# Reading a nanobody interface with a helix-turn-helix protein

The target is a helix-turn-helix protein from Hyphomicrobiales, or possibly one domain of it. Its site is a mostly helical surface where charged side chains lie beside small alanines.

Target sequence: MVTARQIRAARAWLGWSQQDLADRSKVAKRTIAEFELGNRVPYDRTLRDLKEALEAAGIIFQFDGMSGTGISGPSEQLGRRLIEGTDGN

The binder is a nanobody (VHH), with this starting sequence: QVQLQESGGGLVQAGGSLRLSCAASERTFSDYAMGWFRQAPGREREFLAQISYSGRYMTYAESVKDRTTISRDNAKNTVYLEMNNLNADDTGIYFCAASLSYVRGQPEYVEYWGQGTQVTVSS

A model of the two together, with the target as the first chain:
């Protein structure tokens, strides 16, 4: 499952605030903030909601087995174009 | 371990509509982004559409986006493809695909493929 480090890195790659991720994923901003601080781990469904919103924007999450190891993302200009078109397209 | 079974293929008249469904084995359907690909004879497998785990996000190949809709019903473990205004170029084998990542039609991320269903468009 995705890690707090991966979520933070993915947001940074896209230039998204925690509020931007909240708006896209429909996960409350407070939930994202507490996860990124290491204060709480959300339920698996919530983690999937965060993951799919970031994947829809072009992020690829990398794993070694169950361990999240990194991310890759689109080029800066292409990534912004892909997410500004329509929700999820 | 996940088994995918397509249905709804067959002979369709040009100008008509295609409605495919793909039933997945229980338990894990909502963990997958679901997609549809097709393959015409002598050609590489072509991405058509993908839908995210929750059904919130959809991606379509540019060549078909005007006439194609993907949807899913997680309670029924089923993904659907509707394509309108068919022509001879739509003839081929249509494959259901399950991916653990919503990666916009990259086939190397497909975990499970269906067997495929033949669609033939006649005039």
């Amino acid at each position: 499952m995705v890690t707090a480090r991966q979520i933070r890195a993915a947001r940074a790659w896209l230039g998204w605030s925690q509020q931007d991720l909240a708006d896209r994923s429909k996960v409350a901003k407070r939930t994202i903030a507490e996860f990124e601080l290491g204060n709480r781990v959300p339920y698996d469904r919530t983690l999937r909601d965060l993951k799919e919103a970031l994947e829809a924007a072009g992020i690829i999450f990398q794993f070694d087995g169950m361990s999240g190891t990194g991310i890759s993302g689109p080029s800066e200009q292409l990534g912004r174009r892909l997410i500004e078109g329509t929700d999820g397209n | 371990q996940v088994q995918l079974q397509e249905s709804g293929g067959g002979l369709v008249q040009a100008g008509g509509s295609l409605r495919l469904s793909c039933a997945a084995s229980e338990r894990t359907f909502s963990d997958y982004a679901m997609g549809w690909f097709r393959q015409a004879p002598g050609r590489e497998r072509e991405f058509l559409a993908q839908i995210s785990y929750s059904g919130r996000y959809m991606t379509y190949a540019e060549s078909v986006k005007d006439r194609t809709t993907i949807s899913r019903d997680n309670a029924k473990n089923t993904v659907y493809l509707e394509m309108n205004n068919l022509n001879a170029d739509d003839t081929g084998i249509y494959f259901c695909a399950a991916s653990l990542s919503y990666v916009r039609g990259q086939p190397e991320y497909v975990e499970y493929w269906g067997q495929g269903t033949q669609v033939t468009v006649s005039s």

Numbering runs sequentially along each chain and follows no antibody scheme. The target site includes R24, S25, R48, D49, K51, E52, A53, E55 and A56 in helices, K26 and G58 in loops, and I60 in a strand.

All structures and binding outcomes here are computed predictions, with no assay behind them. Each candidate carries mutations in the binder and is compared with the template, the best design up to that point.

## 1. S101T

Problem: Would S101T, in CDR3, make predicted binding worse or better?

Solution: Better, and this candidate becomes the template. Serine only grazes target K51 and E55, whereas threonine hydrogen-bonds to E55. Binder R104 also comes to rest against target A56. Threonine keeps the hydroxyl and adds a methyl group, which may help orient it.

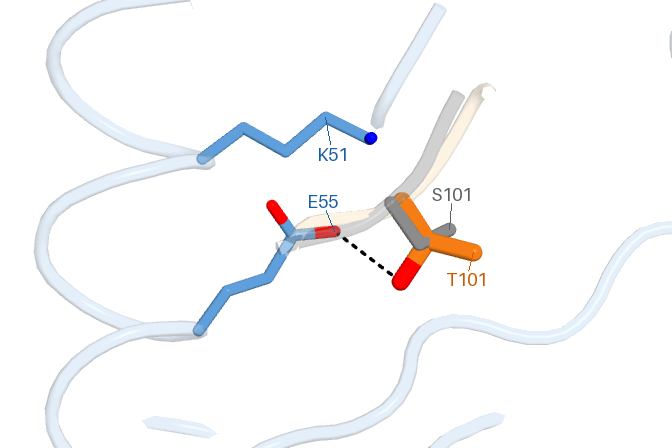
S101T beside target K51 and E55, with the old side chain in gray, the new one in orange and target residues in blue. Only one of the repeated predictions is pictured each time, with dashes for its possible hydrogen bonds; only those that persist from model to model count as bonds in the text.

## 2. Y57Q

Problem: How does Y57Q, in CDR2, stack up against the template on predicted binding?

Solution: Far behind it. The tyrosine lies against target E52, A53 and A56 and hydrogen-bonds to the backbone of target R24. With glutamine, the binder cannot be placed reliably. A flexible amide is probably a poor substitute for a broad ring over the alanines.

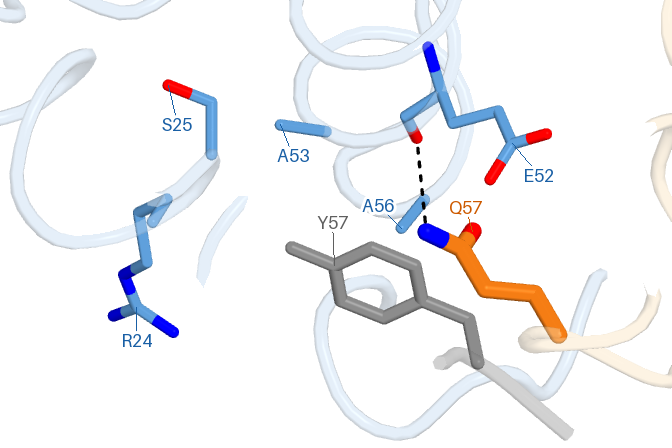
Y57Q with target R24, E52, A53 and A56.

## 3. Y57K

Problem: If Y57K were adopted, would it be worth keeping for binding?

Solution: No, predicted binding declines sharply. The modelled arrangement is too uncertain to show what replaces the tyrosine's contacts. Lysine has a long hydrocarbon stem but no flat face, and its charge may be unwelcome over target A53 and A56.

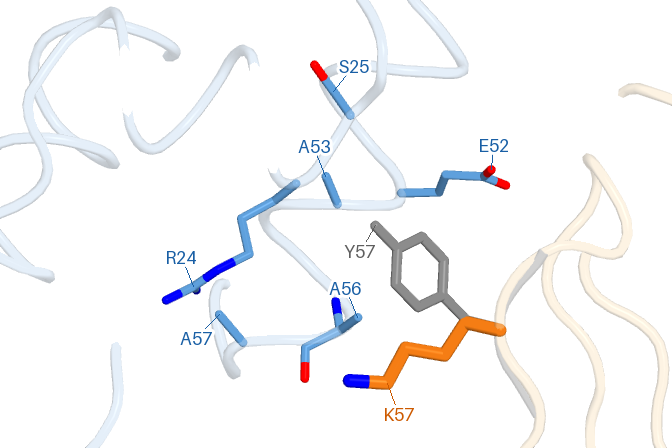
Y57K laid onto the template's pose, near target R24, E52, A53 and A56.

## 4. R56Q

Problem: True or false: R56Q, in CDR2, would impair recognition of the target?

Solution: True, predicted recognition suffers greatly. The arginine forms a salt bridge with target E52, lies along target K26 and hydrogen-bonds to the backbone of target S25. The glutamine candidate has no dependable bound structure. Glutamine is shorter and neutral, so the loss of reach and charge is a likely cause.

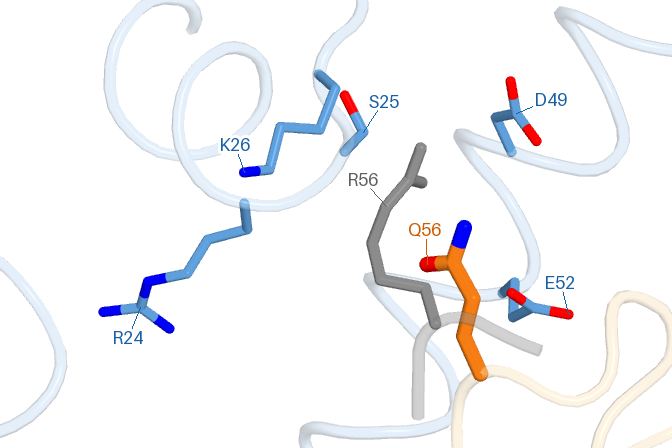
R56Q with target S25, K26 and E52.

## 5. Y53Q

Problem: Is the candidate with Y53Q, in CDR2, expected to bind less or more avidly than the template?

Solution: Much less avidly. The tyrosine nestles among target R48, K51, E52 and E55, with hydrogen bonds to K51 and E55 and another from its backbone to E52. No trustworthy placement emerges with glutamine, which can form hydrogen bonds but presumably cannot cover those long side chains as a ring does.

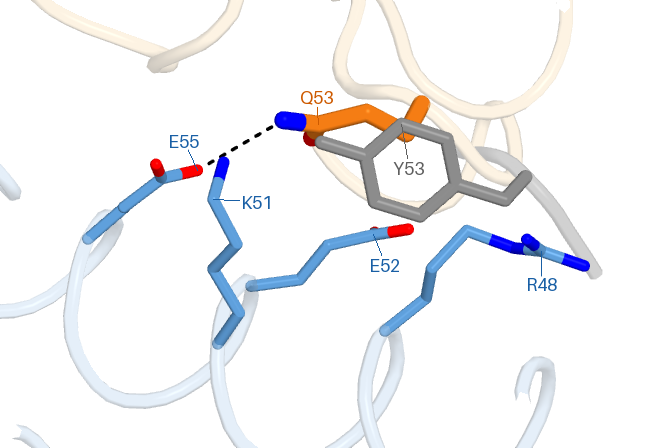
Y53Q among target R48, K51, E52 and E55.

## 6. D31W

Problem: Should the candidate with D31W, in CDR1, bind worse than the template?

Solution: Yes, it is predicted to bind far worse. The aspartate pairs with the positive charge of target R48, while the tryptophan candidate's position on the target is uncertain. The mutation removes a charge and adds bulk, and either could be responsible.

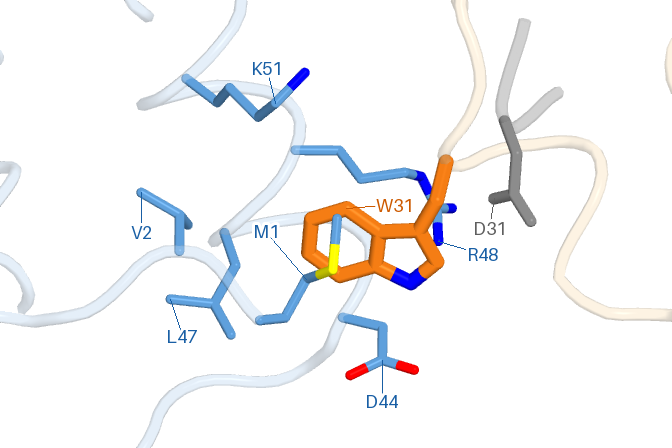
D31W with target D44, L47, R48 and K51.

## 7. V103S

Problem: Would V103S, in CDR3, leave the binder worse or better at binding?

Solution: Far better in the prediction, and the template now carries S101T and V103S. Both valine and serine merely brush target I60, so their own contacts do not explain the gain. Nearby, binder R104 moves its hydrogen bond from the backbone of target A56 to that of E55, and binder Y109 settles against target I60. A smaller, polar residue may let the loop sit more comfortably.

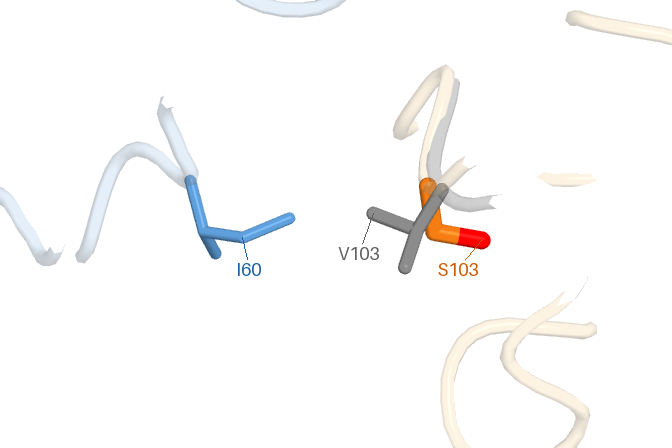
V103S beside target I60.

## 8. R104P

Problem: Where does R104P, in CDR3, stand against the template on modelled binding?

Solution: Far behind. The arginine hydrogen-bonds to the backbone of target E55 and leans on target A56, whereas proline makes no lasting contact. Proline cannot donate a hydrogen bond, and its ring may also restrict the loop's shape.

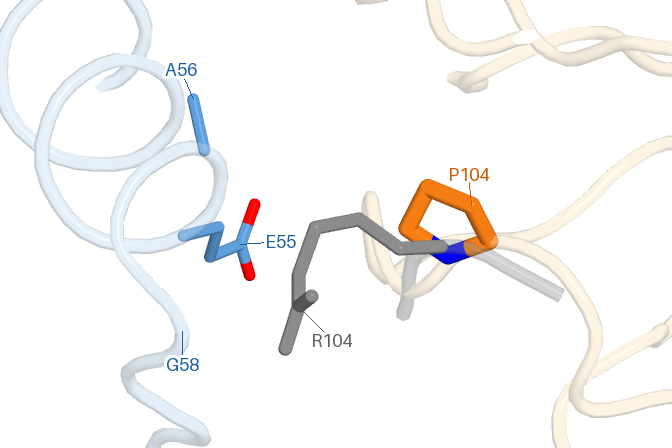
R104P with target E55, A56 and G58.

## 9. Y57S

Problem: Would Y57S be worth keeping for the sake of binding?

Solution: No, computed binding falls steeply, and the complex is too uncertain for new contacts to be read. Serine retains a hydroxyl, but it is probably too short to cover target E52, A53 and A56 or to reach the backbone of target R24 as tyrosine does.

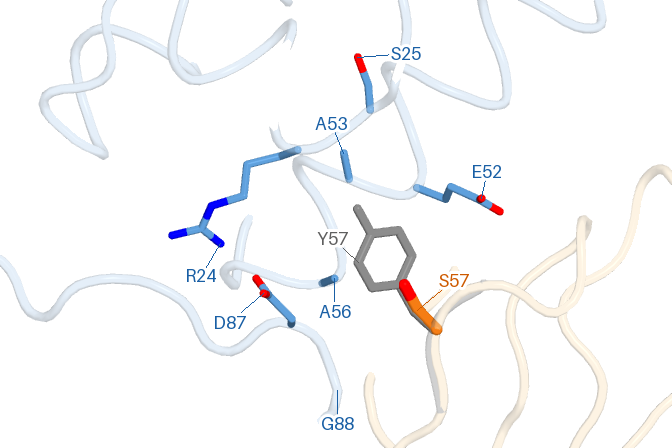
Y57S laid onto the template's pose, near target R24, E52, A53 and A56.

## 10. Y53N

Problem: Is it true that Y53N would impair recognition?

Solution: Yes, predicted recognition is much poorer. Asparagine keeps the bond from its backbone to target E52 but loses the tyrosine's packing and its hydrogen bonds to target K51 and E55. Binder R56 also lets go of target S25, K26 and E52, which suggests that the ring helps seat CDR2. New contacts from binder L100 to target F63 and M66, and from binder T101 to target E55, evidently do not compensate.

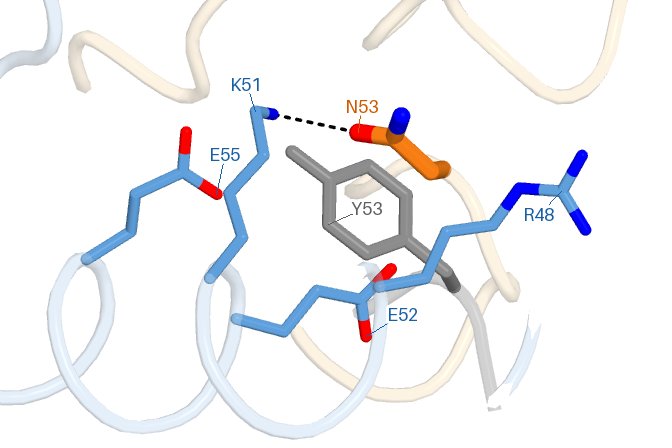
Y53N among target R48, K51, E52 and E55.

## 11. S52T

Problem: With S52T, in CDR2, should the binder hold the target less or more avidly?

Solution: Far less avidly, by prediction. Serine touches target E52 and hydrogen-bonds to it, while threonine touches it without the bond. Binder R56 loses its contacts with target S25 and K26, and binder Y57 its bond to the backbone of target R24. Binder T101 and R104 do gain bonds to the target backbone, at F61 and A56 respectively. The added methyl may crowd a tight spot and displace CDR2.

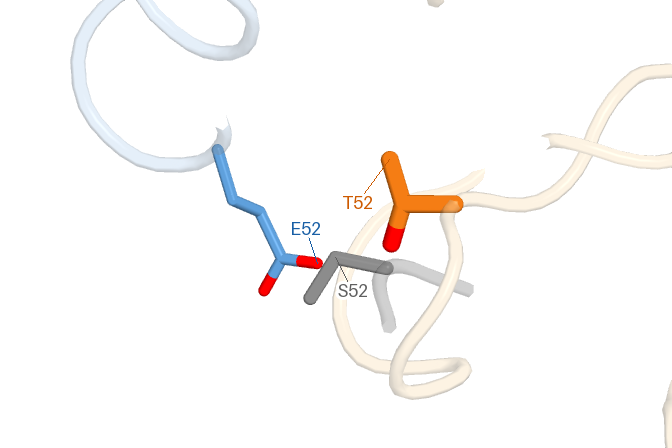
S52T beside target E52.

## 12. S54L

Problem: Is the candidate with S54L, in CDR2, expected to bind worse than the template?

Solution: Yes, by a wide margin. The serine hydrogen-bonds to target E52 through both its backbone and its hydroxyl. The leucine candidate finds no convincing position, plausibly because a bulky nonpolar group replaces a hydrogen-bond donor beside a carboxylate.

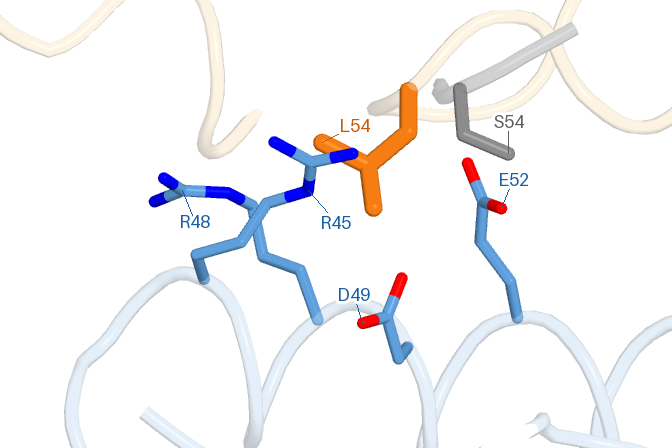
S54L with target R45, R48, D49 and E52.

## 13. Y53W and R104I

Problem: Would Y53W together with R104I make predicted binding worse or better?

Solution: Far worse, and no reliable complex results. Tryptophan is larger than tyrosine and lacks the hydroxyl for target K51 and E55. Isoleucine's side chain cannot reproduce the arginine's bond to the backbone of target E55. Either mutation, or both, could account for the decline.

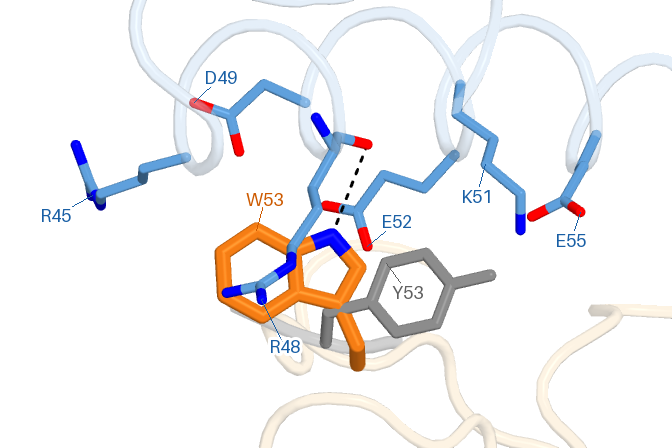
Y53W with target R48, K51, E52 and E55.

## 14. Y53H and L100V

Problem: How does Y53H, paired with L100V in CDR3, compare with the template on predicted binding?

Solution: It trails far behind. Histidine still lies against target R48 and E52 and hydrogen-bonds to E52, but it lacks the tyrosine's contacts with target K51 and E55. Valine, like leucine, bonds to target K51 through its backbone. The contacts point toward the smaller ring as the cause, although neither mutation is tested alone.

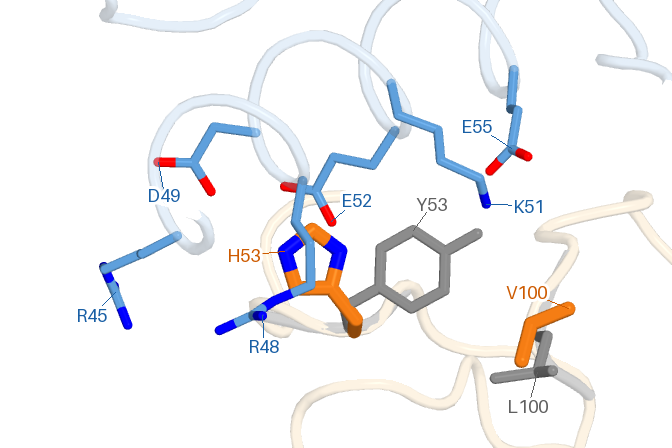
Y53H and L100V with target R48, K51, E52 and E55.

## 15. Y102K

Problem: If CDR3 took on Y102K, would the mutation be worth keeping?

Solution: No, expected binding drops a long way. The tyrosine rests on target E55 and A56 and bonds to E55 through its backbone. Lysine might seem a natural partner for that glutamate, yet the candidate cannot be positioned with any certainty. The ring's packing appears to matter more here than an opposite charge.

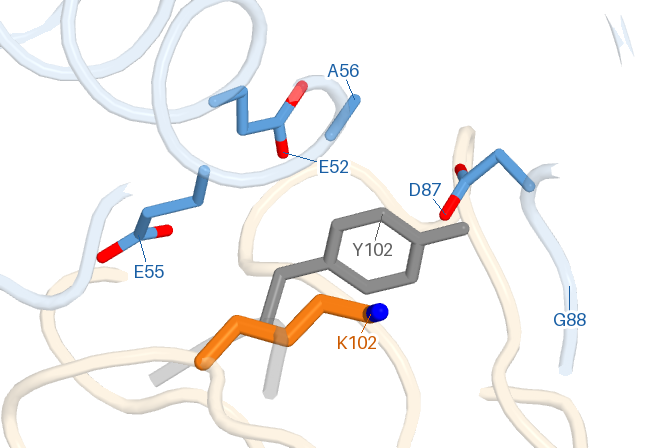
Y102K with target E52, E55 and A56.

## 16. Y57F and V110F

Problem: True or false: Y57F, paired with V110F in CDR3, would impair recognition?

Solution: False, predicted recognition improves, and both mutations join the template. Binder F57 gives up the hydrogen bond to the backbone of target R24 but still covers target E52, A53 and A56, so the hydroxyl seems dispensable. Neither valine nor phenylalanine at binder position 110 makes a persistent target contact. The contacts do not explain the gain, and neither mutation can be credited alone.

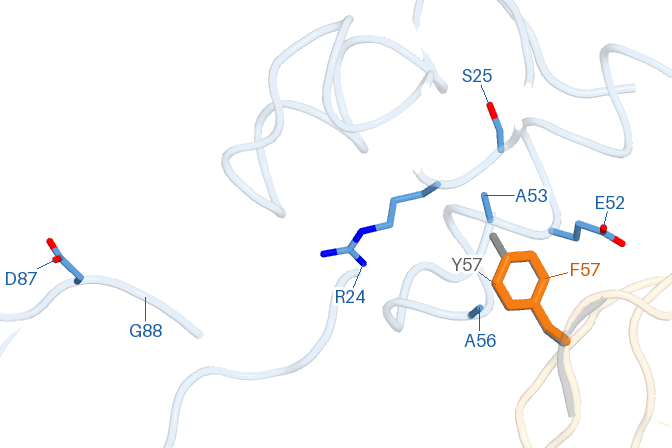
Y57F with target R24, E52, A53 and A56.

## 17. R56H and F57H

Problem: Should the candidate with R56H and F57H bind worse than the template?

Solution: Yes, it is predicted to bind worse. Binder H56 only skims target E52, without the arginine's salt bridge or its contacts with target S25 and K26. Binder H57 touches target E52 and A56 and adds a hydrogen bond to E52, but no longer covers A53. Binder Y53 also loses its packing against target K51 and its backbone bond to target E52. Lost charge and poorer packing may both contribute.

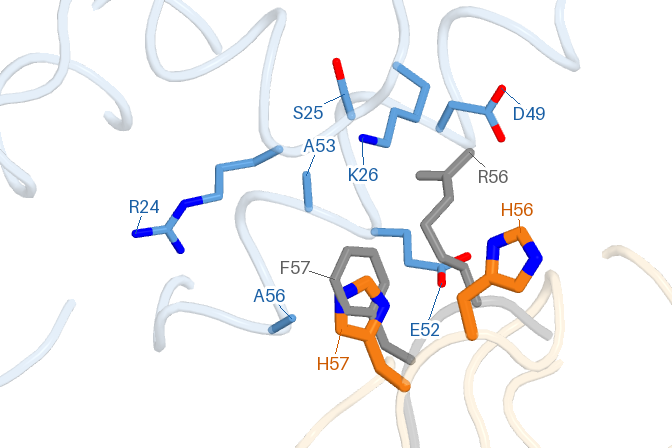
R56H and F57H with target S25, K26, E52, A53 and A56.

## What this target wants from a binder

The best design in the series is candidate 16, which carries Y57F, S101T, V103S and V110F. Its predicted binding is far better than that of the start, and its interface is modelled with confidence.

Final sequence: QVQLQESGGGLVQAGGSLRLSCAASERTFSDYAMGWFRQAPGREREFLAQISYSGRFMTYAESVKDRTTISRDNAKNTVYLEMNNLNADDTGIYFCAASLTYSRGQPEYFEYWGQGTQVTVSS

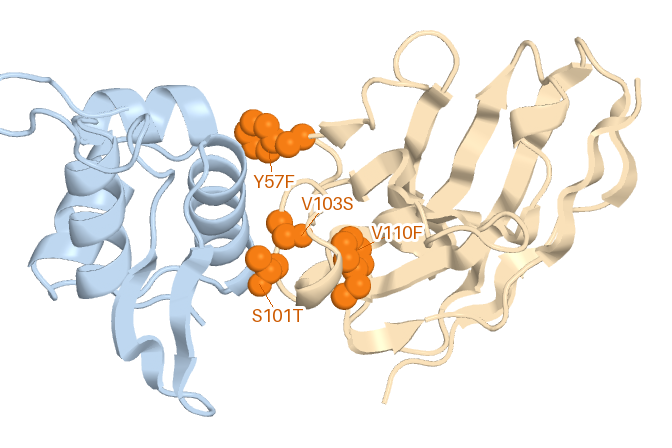
The whole final complex, with the target in pale blue, the binder in pale orange and side chains that differ from the start as orange spheres.

The predictions favor a CDR2 that surrounds target E52, with small hydroxyl side chains at binder positions 52 and 54 and a long, positive arginine at 56. They also favor tyrosine at binder position 53, reaching target K51 and E55, and a six-membered aromatic ring at 57, covering target A53 and A56. In CDR1, the acidic D31 complements target R48.

In CDR3, the favored arrangement has Y102 and R104 against target E55 and A56, the backbone of L100 bonded to target K51, and Y109 on target I60. Threonine is preferred at binder position 101 and serine at 103, although neither makes a steady contact in the final complex.

The changes to avoid, on these predictions, are replacing the binder's interface rings with small or flexible polar side chains, enlarging the serines beside target E52, and removing the charged side chains at binder positions 31, 56 and 104.